# Reading an antibody interface on FtsK, mutation by mutation

The target is a sequence from the DNA translocase FtsK of Alcaligenaceae, possibly a single domain of the protein.

Target sequence: MGDPDDEPYQLAVNVVLENKVASISAIQRHLAIGYNQAARHLERMERDGIVSAMEPNGHREILWANAPA

The binder is an antibody Fv, starting from: VH: EVQLEESGPELVKPGASVKISCKASGYTSSIHIDNWLRQKPGQGLEWIGWVFTSVQGYNEKFKDKATLTADTSSSIVYMHLSSLTSDDNAVYFCTRVYFSPYQQYWGEGTLLTVSS VL: DILMTQTPLSLPVSLGDQASISCRSSQSVQSSSGQNLLEWYLQKPGQSPTLLIYKASERVSGVPDRFSGSGSGTDFTLKISRVEAEDLGVYYCFQHRQLPPTFGAGTKLEVK

Predicted structure:
Amino acid sequence: MGDPDDEPYQLAVNVVLENKVASISAIQRHLAIGYNQAARHLERMERDGIVSAMEPNGHREILWANAPA
Amino acid sequence: EVQLEESGPELVKPGASVKISCKASGYTSSIHIDNWLRQKPGQGLEWIGWVFTSVQGYNEKFKDKATLTADTSSSIVYMHLSSLTSDDNAVYFCTRVYFSPYQQYWGEGTLLTVSS
Amino acid sequence: DILMTQTPLSLPVSLGDQASISCRSSQSVQSSSGQNLLEWYLQKPGQSPTLLIYKASERVSGVPDRFSGSGSGTDFTLKISRVEAEDLGVYYCFQHRQLPPTFGAGTKLEVK
Repeated sequence: MGDPDDEPYQLAVNVVLENKVASISAIQRHLAIGYNQAARHLERMERDGIVSAMEPNGHREILWANAPA
Repeated sequence: EVQLEESGPELVKPGASVKISCKASGYTSSIHIDNWLRQKPGQGLEWIGWVFTSVQGYNEKFKDKATLTADTSSSIVYMHLSSLTSDDNAVYFCTRVYFSPYQQYWGEGTLLTVSS
Repeated sequence: DILMTQTPLSLPVSLGDQASISCRSSQSVQSSSGQNLLEWYLQKPGQSPTLLIYKASERVSGVPDRFSGSGSGTDFTLKISRVEAEDLGVYYCFQHRQLPPTFGAGTKLEVK
């Protein structure tokens, strides 16, 4: 299924797409990980084109797979 | 190398349903999102929807026509098309997008013919 | 929906010539971070499409450097510096900034 070293990122992407929310707190809560780790996942999702850049209020939009229904 | 194998051509009657499958083979460590598209004879491409595990998104045009599912353990994705008419005659493609690195793979297409 | 308008629809060339294909979107396809969510595909006769360019200008691994993409916002160009026989087919631009993602109508690159 994939590189186990990349599994934490894959789980973070699942949280974002499944819960239709691209926030640090959502990732922290669902994966029980620290703030910096969740933030780095979202920064990677931004580079991959899955979420937008972070707005001043901490909000990001989901860009690829075309946002939540 | 990743390959996507679609189920074979379908010939069906109006009003019927069909389920098209897309099996991925080959390994990658990266996240992926699967898409379905169609191409009517002599025409361009229309995006139908995407699926990631149990999460889906749809083109509103197709939300009452198509249902997308994935069996992640077997690496197969499915598209169920309902209430078929001749307007649905097309080749249907599955695609898989990987992000590390960014790469996309396409199935060979599934020809759907809805007979009159 | 974001409409993607390609010009020209048919582009006859001699092999070895440069080819240039335009794609305009009805709305910006640029993300809030400034990335252009614009892709270019080639569909050779009788084959499935293949991805050539993503983020408007990034070549997918294995795509020759004679293909280059440029542009931003609503106005994009694909250039092929020296057309080869294997480059013939229909080129599509595609946006995934907004649901539904949409394709242009295509540009057929053919030998004149």

The site combines a helical face running from Tyr9 to Glu18, a patch around Asp48 and Ile50, and a loop stretch that includes Glu61, Leu63, Trp64 and Ala65. Target residues carry no prefix, while H: and L: mark the antibody's heavy and light chains, each numbered sequentially.

All the structures and effects described here are model predictions, and none has been checked by experiment. Each mutant is compared with the parent sequence, meaning the best design up to that point.

## Methionine in place of H:Phe52

With methionine in place of H:Phe52, predicted affinity is about the same, and the parent sequence stays. The CDR-H2 phenylalanine lies against Val13, Asn14 and Leu17 on the helix. Methionine keeps Val13 and trades the others for Gln10, suggesting that a flexible hydrophobic chain can cover this face about as well as a ring.

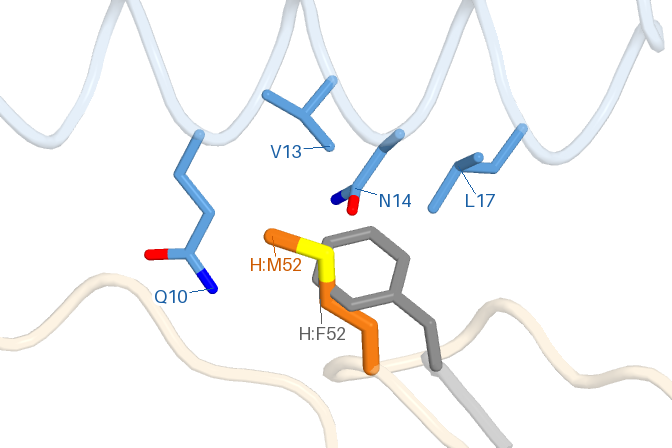
Methionine in place of H:Phe52 beside Gln10, Val13, Asn14 and Leu17, with the old side chain gray, the new one orange and target residues blue. The close-ups each come from a single predicted structure, whose polar contacts are dashed; a bond that most other predictions lack is treated as absent in the text.

## Aspartate in place of H:Ser30

The calculation is essentially indifferent to aspartate in place of H:Ser30, so serine remains. This CDR-H1 serine only grazes Asp6 and Gln10, and aspartate makes no lasting contact. There seems to be little to lose at this side chain, and the charge finds no partner.

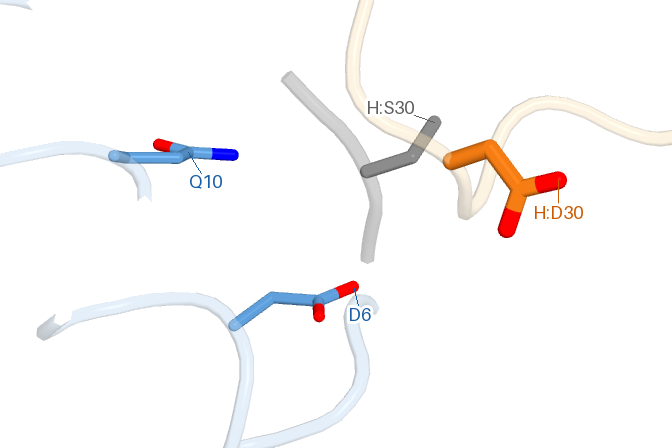
Aspartate in place of H:Ser30, shown with Asp6 and Gln10.

## Leucine in place of H:Val97

Leucine in place of H:Val97 is expected to help, and this mutant becomes the parent sequence. Both residues pack from CDR-H3 against Trp64. With the partner unchanged, the likely explanation is fit: the longer leucine may cover more of the indole without introducing a polar group.

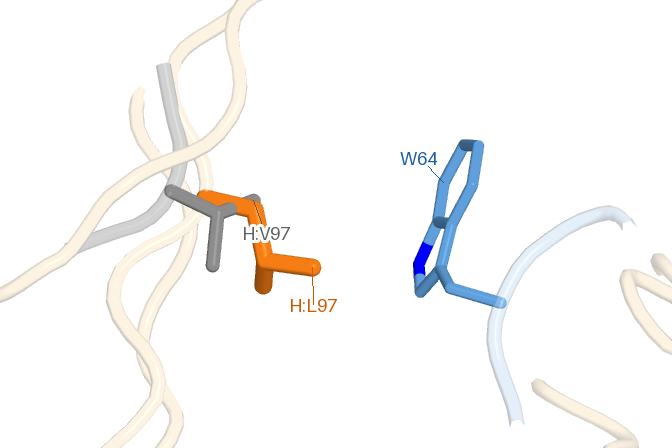
Leucine in place of H:Val97, next to Trp64.

## Valine in place of H:Ile31 and leucine in place of H:Ile33

Predicted binding is stronger with valine in place of H:Ile31 and leucine in place of H:Ile33, and both CDR-H1 mutations are carried forward. The shorter valine keeps Tyr9 and Gln10 but gives up Val13, while leucine sits on Trp64 as isoleucine does. Elsewhere, H:Trp50 gains Ala65, H:Thr53 gains Gln10, and H:His32 leaves Met1. The pair may let CDR-H2 settle more closely, though neither mutation can be credited alone.

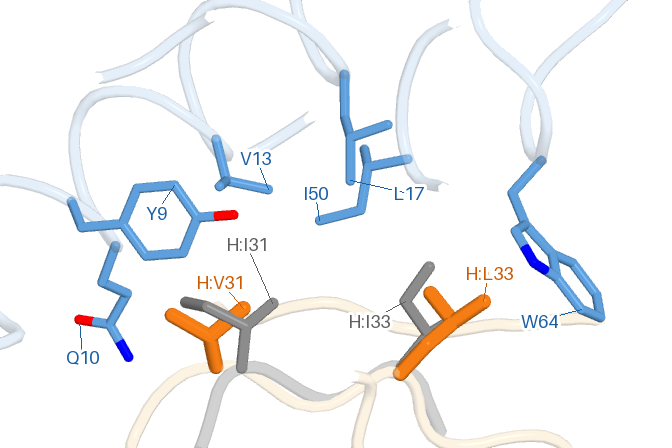
Valine in place of H:Ile31 and leucine in place of H:Ile33, with Tyr9, Gln10, Val13, Leu17, Ile50 and Trp64.

## Histidine in place of H:Phe99 and tyrosine in place of L:His96

The mutant with histidine in place of H:Phe99 and tyrosine in place of L:His96 is expected to be a much weaker binder, and is set aside. In the parent sequence, the CDR-H3 phenylalanine covers Asp48, Ile50 and Trp64. The more polar histidine meets Arg47, Gly49 and Leu63 instead. In CDR-L3, tyrosine keeps Trp64 but lacks the hydrogen bond L:His96 makes to the Leu63 backbone.

The whole antibody also shifts. H:Leu33 moves from Trp64 to Ile50, H:Phe52 loses Leu17, and H:Val55 loses Glu18. Either mutation, or both, could be responsible.

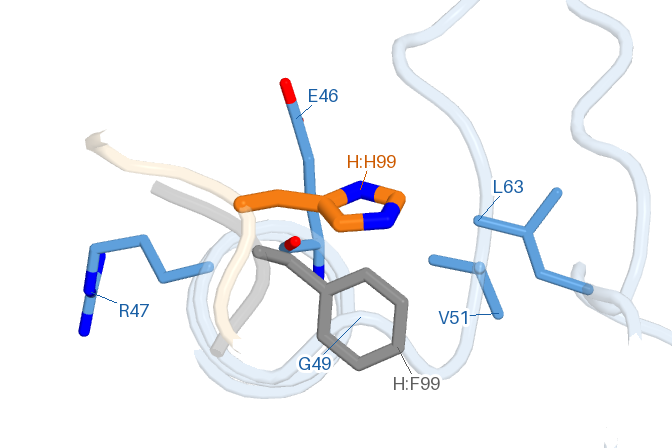
Histidine in place of H:Phe99, with the old binder overlaid on the new pose, near Glu46, Arg47, Gly49, Val51 and Leu63.

## Threonine in place of L:Ser31

Threonine in place of L:Ser31 is disfavored by the calculation and is not kept. The CDR-L1 serine just brushes Glu61 and Leu63, whereas threonine packs on Leu63. That added contact does not explain the loss, although a branched side chain might constrain the loop.

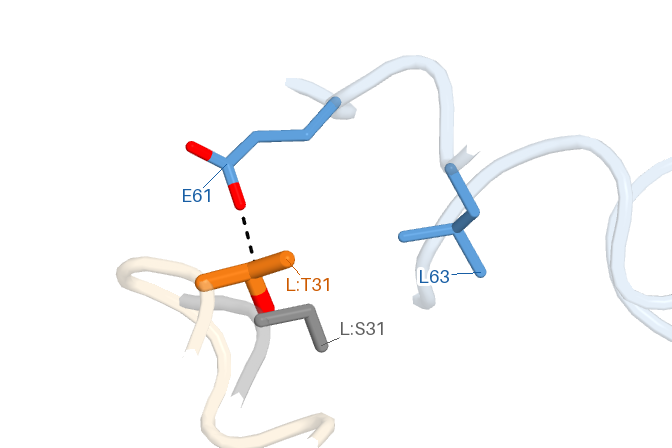
Threonine in place of L:Ser31, beside Glu61 and Leu63.

## Phenylalanine in place of H:Thr53

Predicted affinity is far lower with phenylalanine in place of H:Thr53, so threonine stays. From CDR-H2, threonine packs on Gln10 and hydrogen-bonds to Asn14. The ring spreads over Gln10, Val13 and Asn14 but cannot make that bond, and H:Val31 loses Gln10. These polar residues appear to suit a small hydroxyl-bearing partner better than a broad nonpolar one.

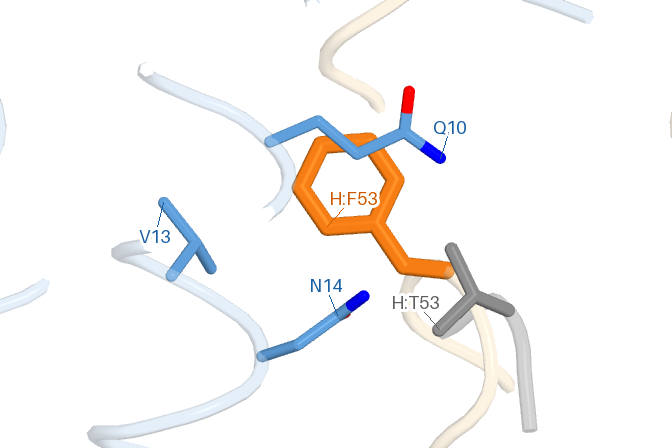
Phenylalanine in place of H:Thr53, against Gln10, Val13 and Asn14.

## Tryptophan in place of L:His96

Tryptophan in place of L:His96 is expected to hurt badly, and the parent sequence stands. The indole packs on Leu63 and Trp64, and H:Ser100 gains a hydrogen bond to Asp48, but the bond to the Leu63 backbone disappears. Tyrosine lacks it too, which suggests that histidine has a size and polar geometry the larger rings cannot reproduce.

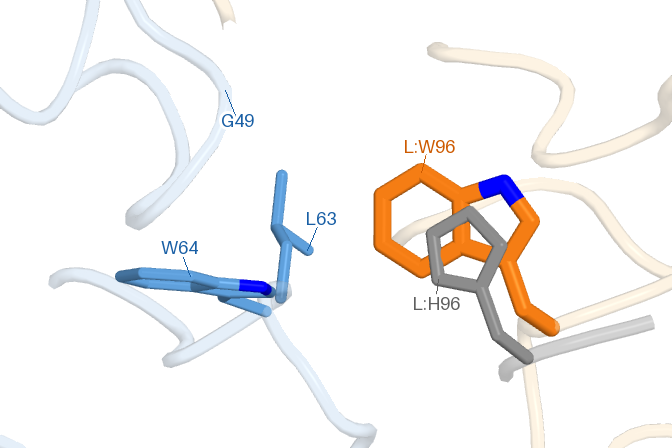
Tryptophan in place of L:His96, with Gly49, Leu63 and Trp64.

## Leucine in place of H:Val31 and phenylalanine in place of L:Gln35

Together, leucine in place of H:Val31 and phenylalanine in place of L:Gln35 make predicted binding much weaker, and neither is retained. Leucine holds Tyr9 but exchanges Gln10 for Val13, and H:Thr53 also loses Gln10. In CDR-L1, a glutamine that skims Ser52 and Leu63 becomes a ring resting on Leu63. Looser packing around Gln10 is a plausible cost, but the two effects cannot be separated.

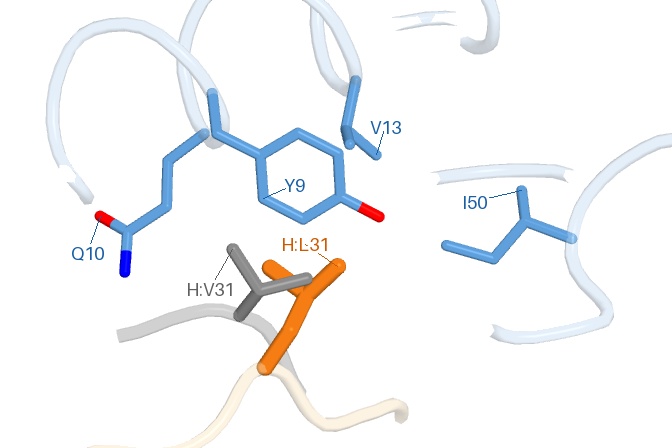
Leucine in place of H:Val31, among Tyr9, Gln10, Val13 and Ile50.

## Tyrosine in place of L:Gln35

The calculation disfavors tyrosine in place of L:Gln35, leaving the parent sequence unchanged. Tyrosine turns glutamine's glancing contacts into packing on Ser52 and Leu63, and L:Ser31 and L:Ser33 gain hydrogen bonds to Glu61. Across the interface, however, H:Trp50 loses Ala65. The ring may improve its own surroundings at the expense of the heavy chain's fit, though the contacts leave this uncertain.

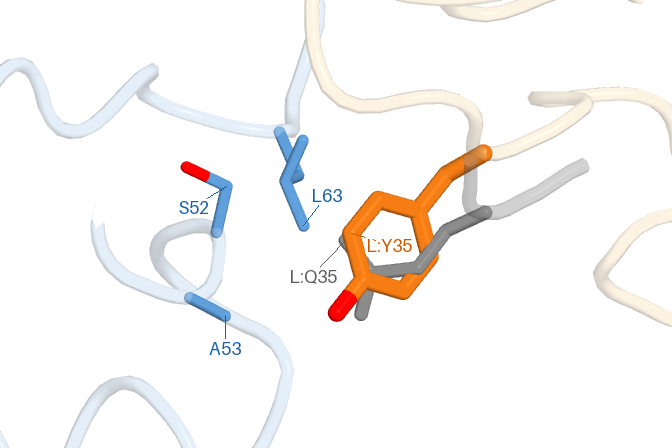
Tyrosine in place of L:Gln35, near Ser52, Ala53 and Leu63.

## Phenylalanine in place of H:Leu33 and glutamate in place of H:Phe52

Combining phenylalanine in place of H:Leu33 with glutamate in place of H:Phe52 gives far lower predicted affinity, and both are dropped. The new ring reaches Leu17 as well as Trp64. Glutamate keeps only Leu17, abandoning Gln10, Val13 and Asn14, while H:Trp50 loses Ala65 and H:Thr53 loses Gln10. A carboxylate is a poor match for the helix's hydrophobic residues, consistent with methionine being tolerated here, but crowding at H:33 could also contribute.

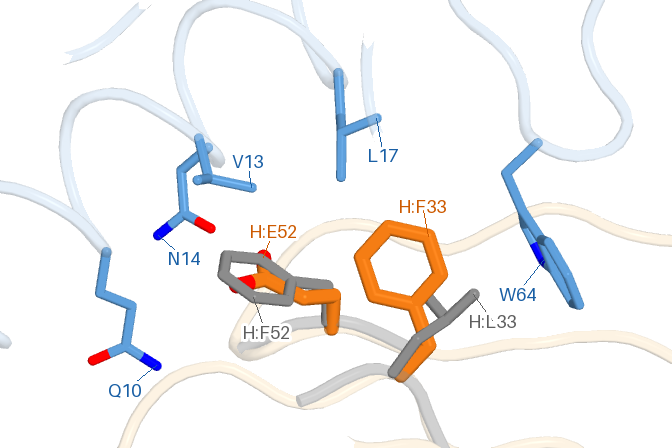
Glutamate in place of H:Phe52 and phenylalanine in place of H:Leu33, with Gln10, Val13, Asn14, Leu17 and Trp64.

## Alanine in place of H:Gly57

Alanine in place of H:Gly57 is favored by the calculation and joins the parent sequence. The CDR-H2 glycine has no persistent target contact, and alanine only lightly meets Ala65 and Asn66. The larger change is at H:Trp50, which swaps packing on Ala65 for a hydrogen bond to its backbone and now packs on Asn66. The benefit is probably indirect, with alanine steadying the loop or repositioning the indole.

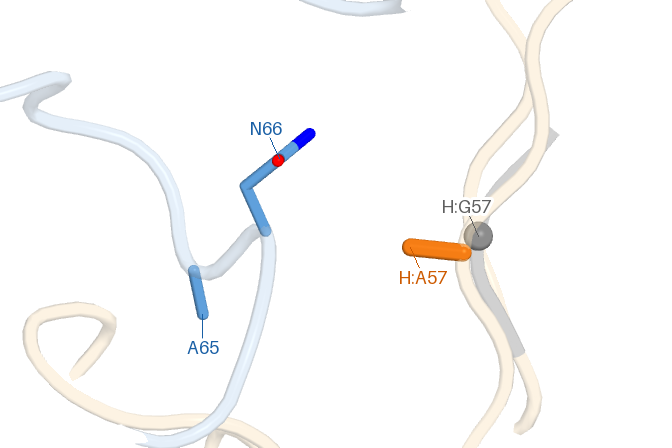
Alanine in place of H:Gly57, beside Ala65 and Asn66.

## Glycine in place of H:Phe99

With glycine in place of H:Phe99, the antibody is expected to be a far weaker binder, so phenylalanine is kept. The ring at this stage packs on Asp48 and Ile50, and glycine leaves only a faint contact with Asp48. H:Trp50 and L:His96 also lose their hydrogen bonds to the Ala65 backbone, and L:Leu99 comes off Ala67. The phenylalanine seems to brace the interface well beyond its own patch, although glycine may also loosen CDR-H3.

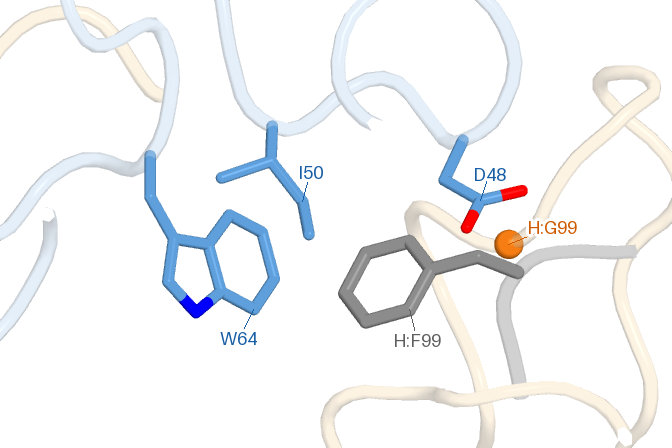
Glycine in place of H:Phe99, with Asp48, Ile50 and Trp64.

## Isoleucine in place of L:Gln35

Isoleucine in place of L:Gln35 leaves predicted binding much as it is, and glutamine stays. Glutamine lies at the fringe of Ser52, Ala53 and Leu63, while isoleucine only grazes Leu63. The amide therefore looks dispensable, and tyrosine's penalty more likely reflects its bulk.

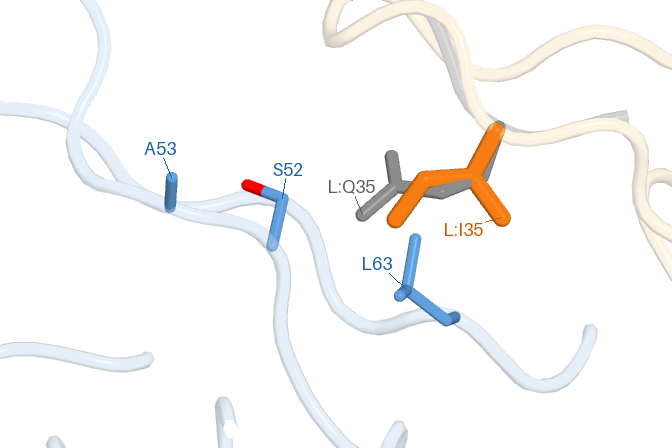
Isoleucine in place of L:Gln35, alongside Ser52, Ala53 and Leu63.

## Serine in place of H:Val31

Predicted affinity is lower for serine in place of H:Val31, which is not adopted. Serine keeps Tyr9, but both it and H:Thr53 lose Gln10. New contacts from H:Val55 to Asn14 and H:Thr72 to Met1 apparently do not compensate. The leucine-containing mutant loses the same Gln10 contacts, suggesting that valine's compact, branched shape suits this spot.

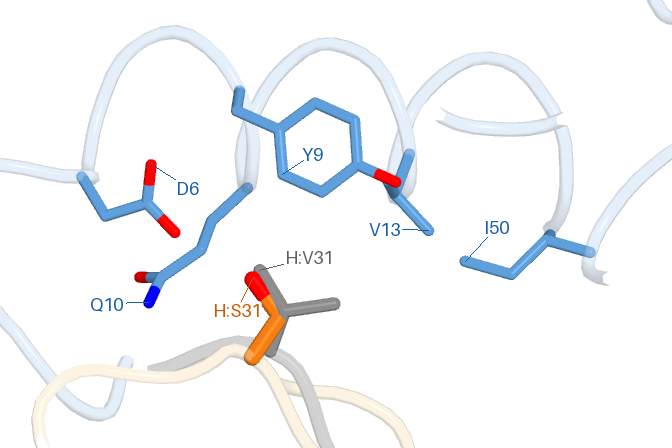
Serine in place of H:Val31, with Asp6, Tyr9, Gln10, Val13 and Ile50.

## Phenylalanine in place of H:Pro101 and glutamine in place of L:Glu39

Phenylalanine in place of H:Pro101, paired with glutamine in place of L:Glu39, is expected to hurt, and neither goes forward. Position H:101 in CDR-H3 makes no stable target contact with either residue, and L:39 in CDR-L1 stays at the margin of Trp64. The visible loss is the packing of L:Phe94 on Trp64. One or both mutations may disturb the support around that indole.

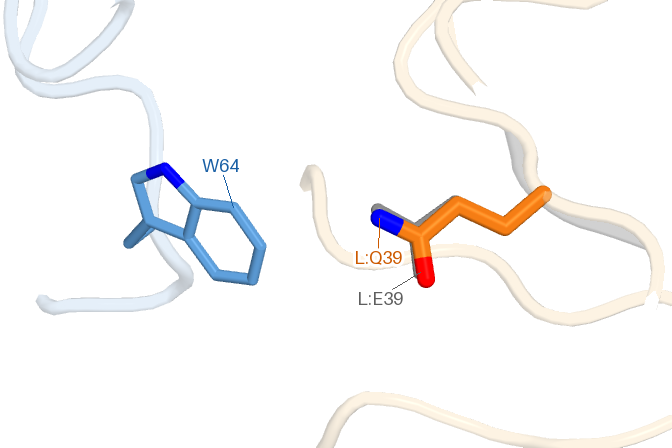
Glutamine in place of L:Glu39, near Trp64.

## Alanine in place of L:Leu37

Alanine in place of L:Leu37 makes predicted binding weaker, so leucine remains. The CDR-L1 leucine packs directly on Leu63, which alanine can scarcely reach. The simplest reading is a loss of hydrophobic burial.

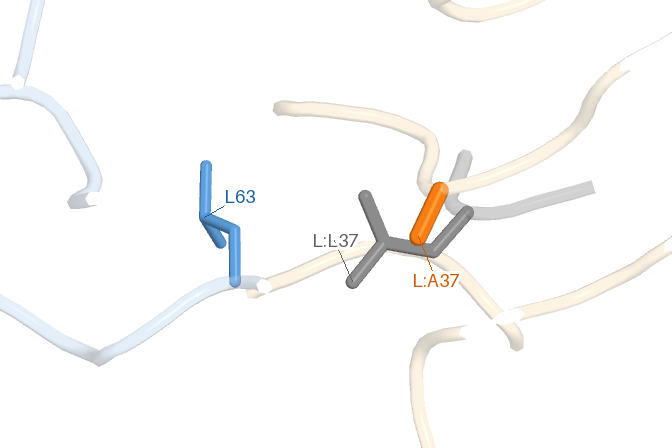
Alanine in place of L:Leu37, opposite Leu63.

## The resulting design

The best design overall is: VH: EVQLEESGPELVKPGASVKISCKASGYTSSVHLDNWLRQKPGQGLEWIGWVFTSVQAYNEKFKDKATLTADTSSSIVYMHLSSLTSDDNAVYFCTRLYFSPYQQYWGEGTLLTVSS VL: DILMTQTPLSLPVSLGDQASISCRSSQSVQSSSGQNLLEWYLQKPGQSPTLLIYKASERVSGVPDRFSGSGSGTDFTLKISRVEAEDLGVYYCFQHRQLPPTFGAGTKLEVK

It differs from the start at H:Val31, H:Leu33, H:Ala57 and H:Leu97. It is expected to be a much stronger binder than the starting antibody, and its interface is modelled with confidence.

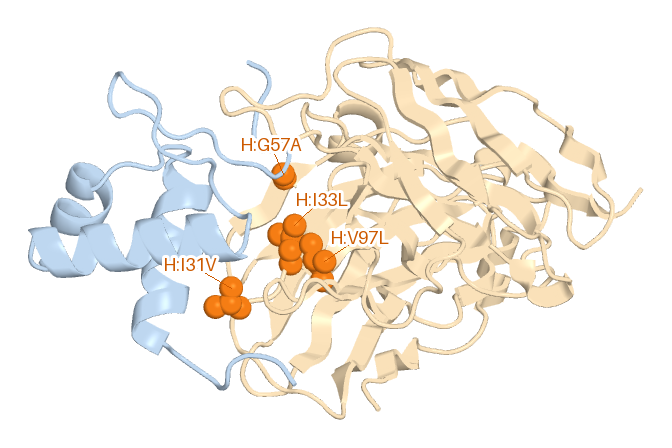
The final complex, with the target pale blue, the binder pale orange and the side chains that differ from the start as orange spheres.

## What this target wants from a binder

The predictions favor hydrophobic side chains of well-matched size. Trp64 is surrounded by H:Leu33, H:Leu97, L:Phe94 and L:His96, while L:Leu37 covers Leu63 and H:Phe99 covers Asp48 and Ile50. On the helix, they favor a compact valine at H:31 against Tyr9 and Gln10, and accept phenylalanine or methionine at H:52.

The polar partners that matter appear equally specific. H:Thr53 hydrogen-bonds to Asn14, L:His96 to the backbone of Leu63 and Ala65, and H:Trp50 to the Ala65 backbone when H:57 is alanine. L:Arg97 keeps a salt bridge to Glu61, though no mutant probes it.

The predictions argue against large rings at H:53 and L:96, tyrosine at L:35, threonine at L:31, and trimming H:Val31, H:Phe99 or L:Leu37. A charge at H:52 is suspect, but appears only alongside another mutation. Throughout, extra packing is not favored when it costs an existing hydrogen bond or a neighbor's hold on the target.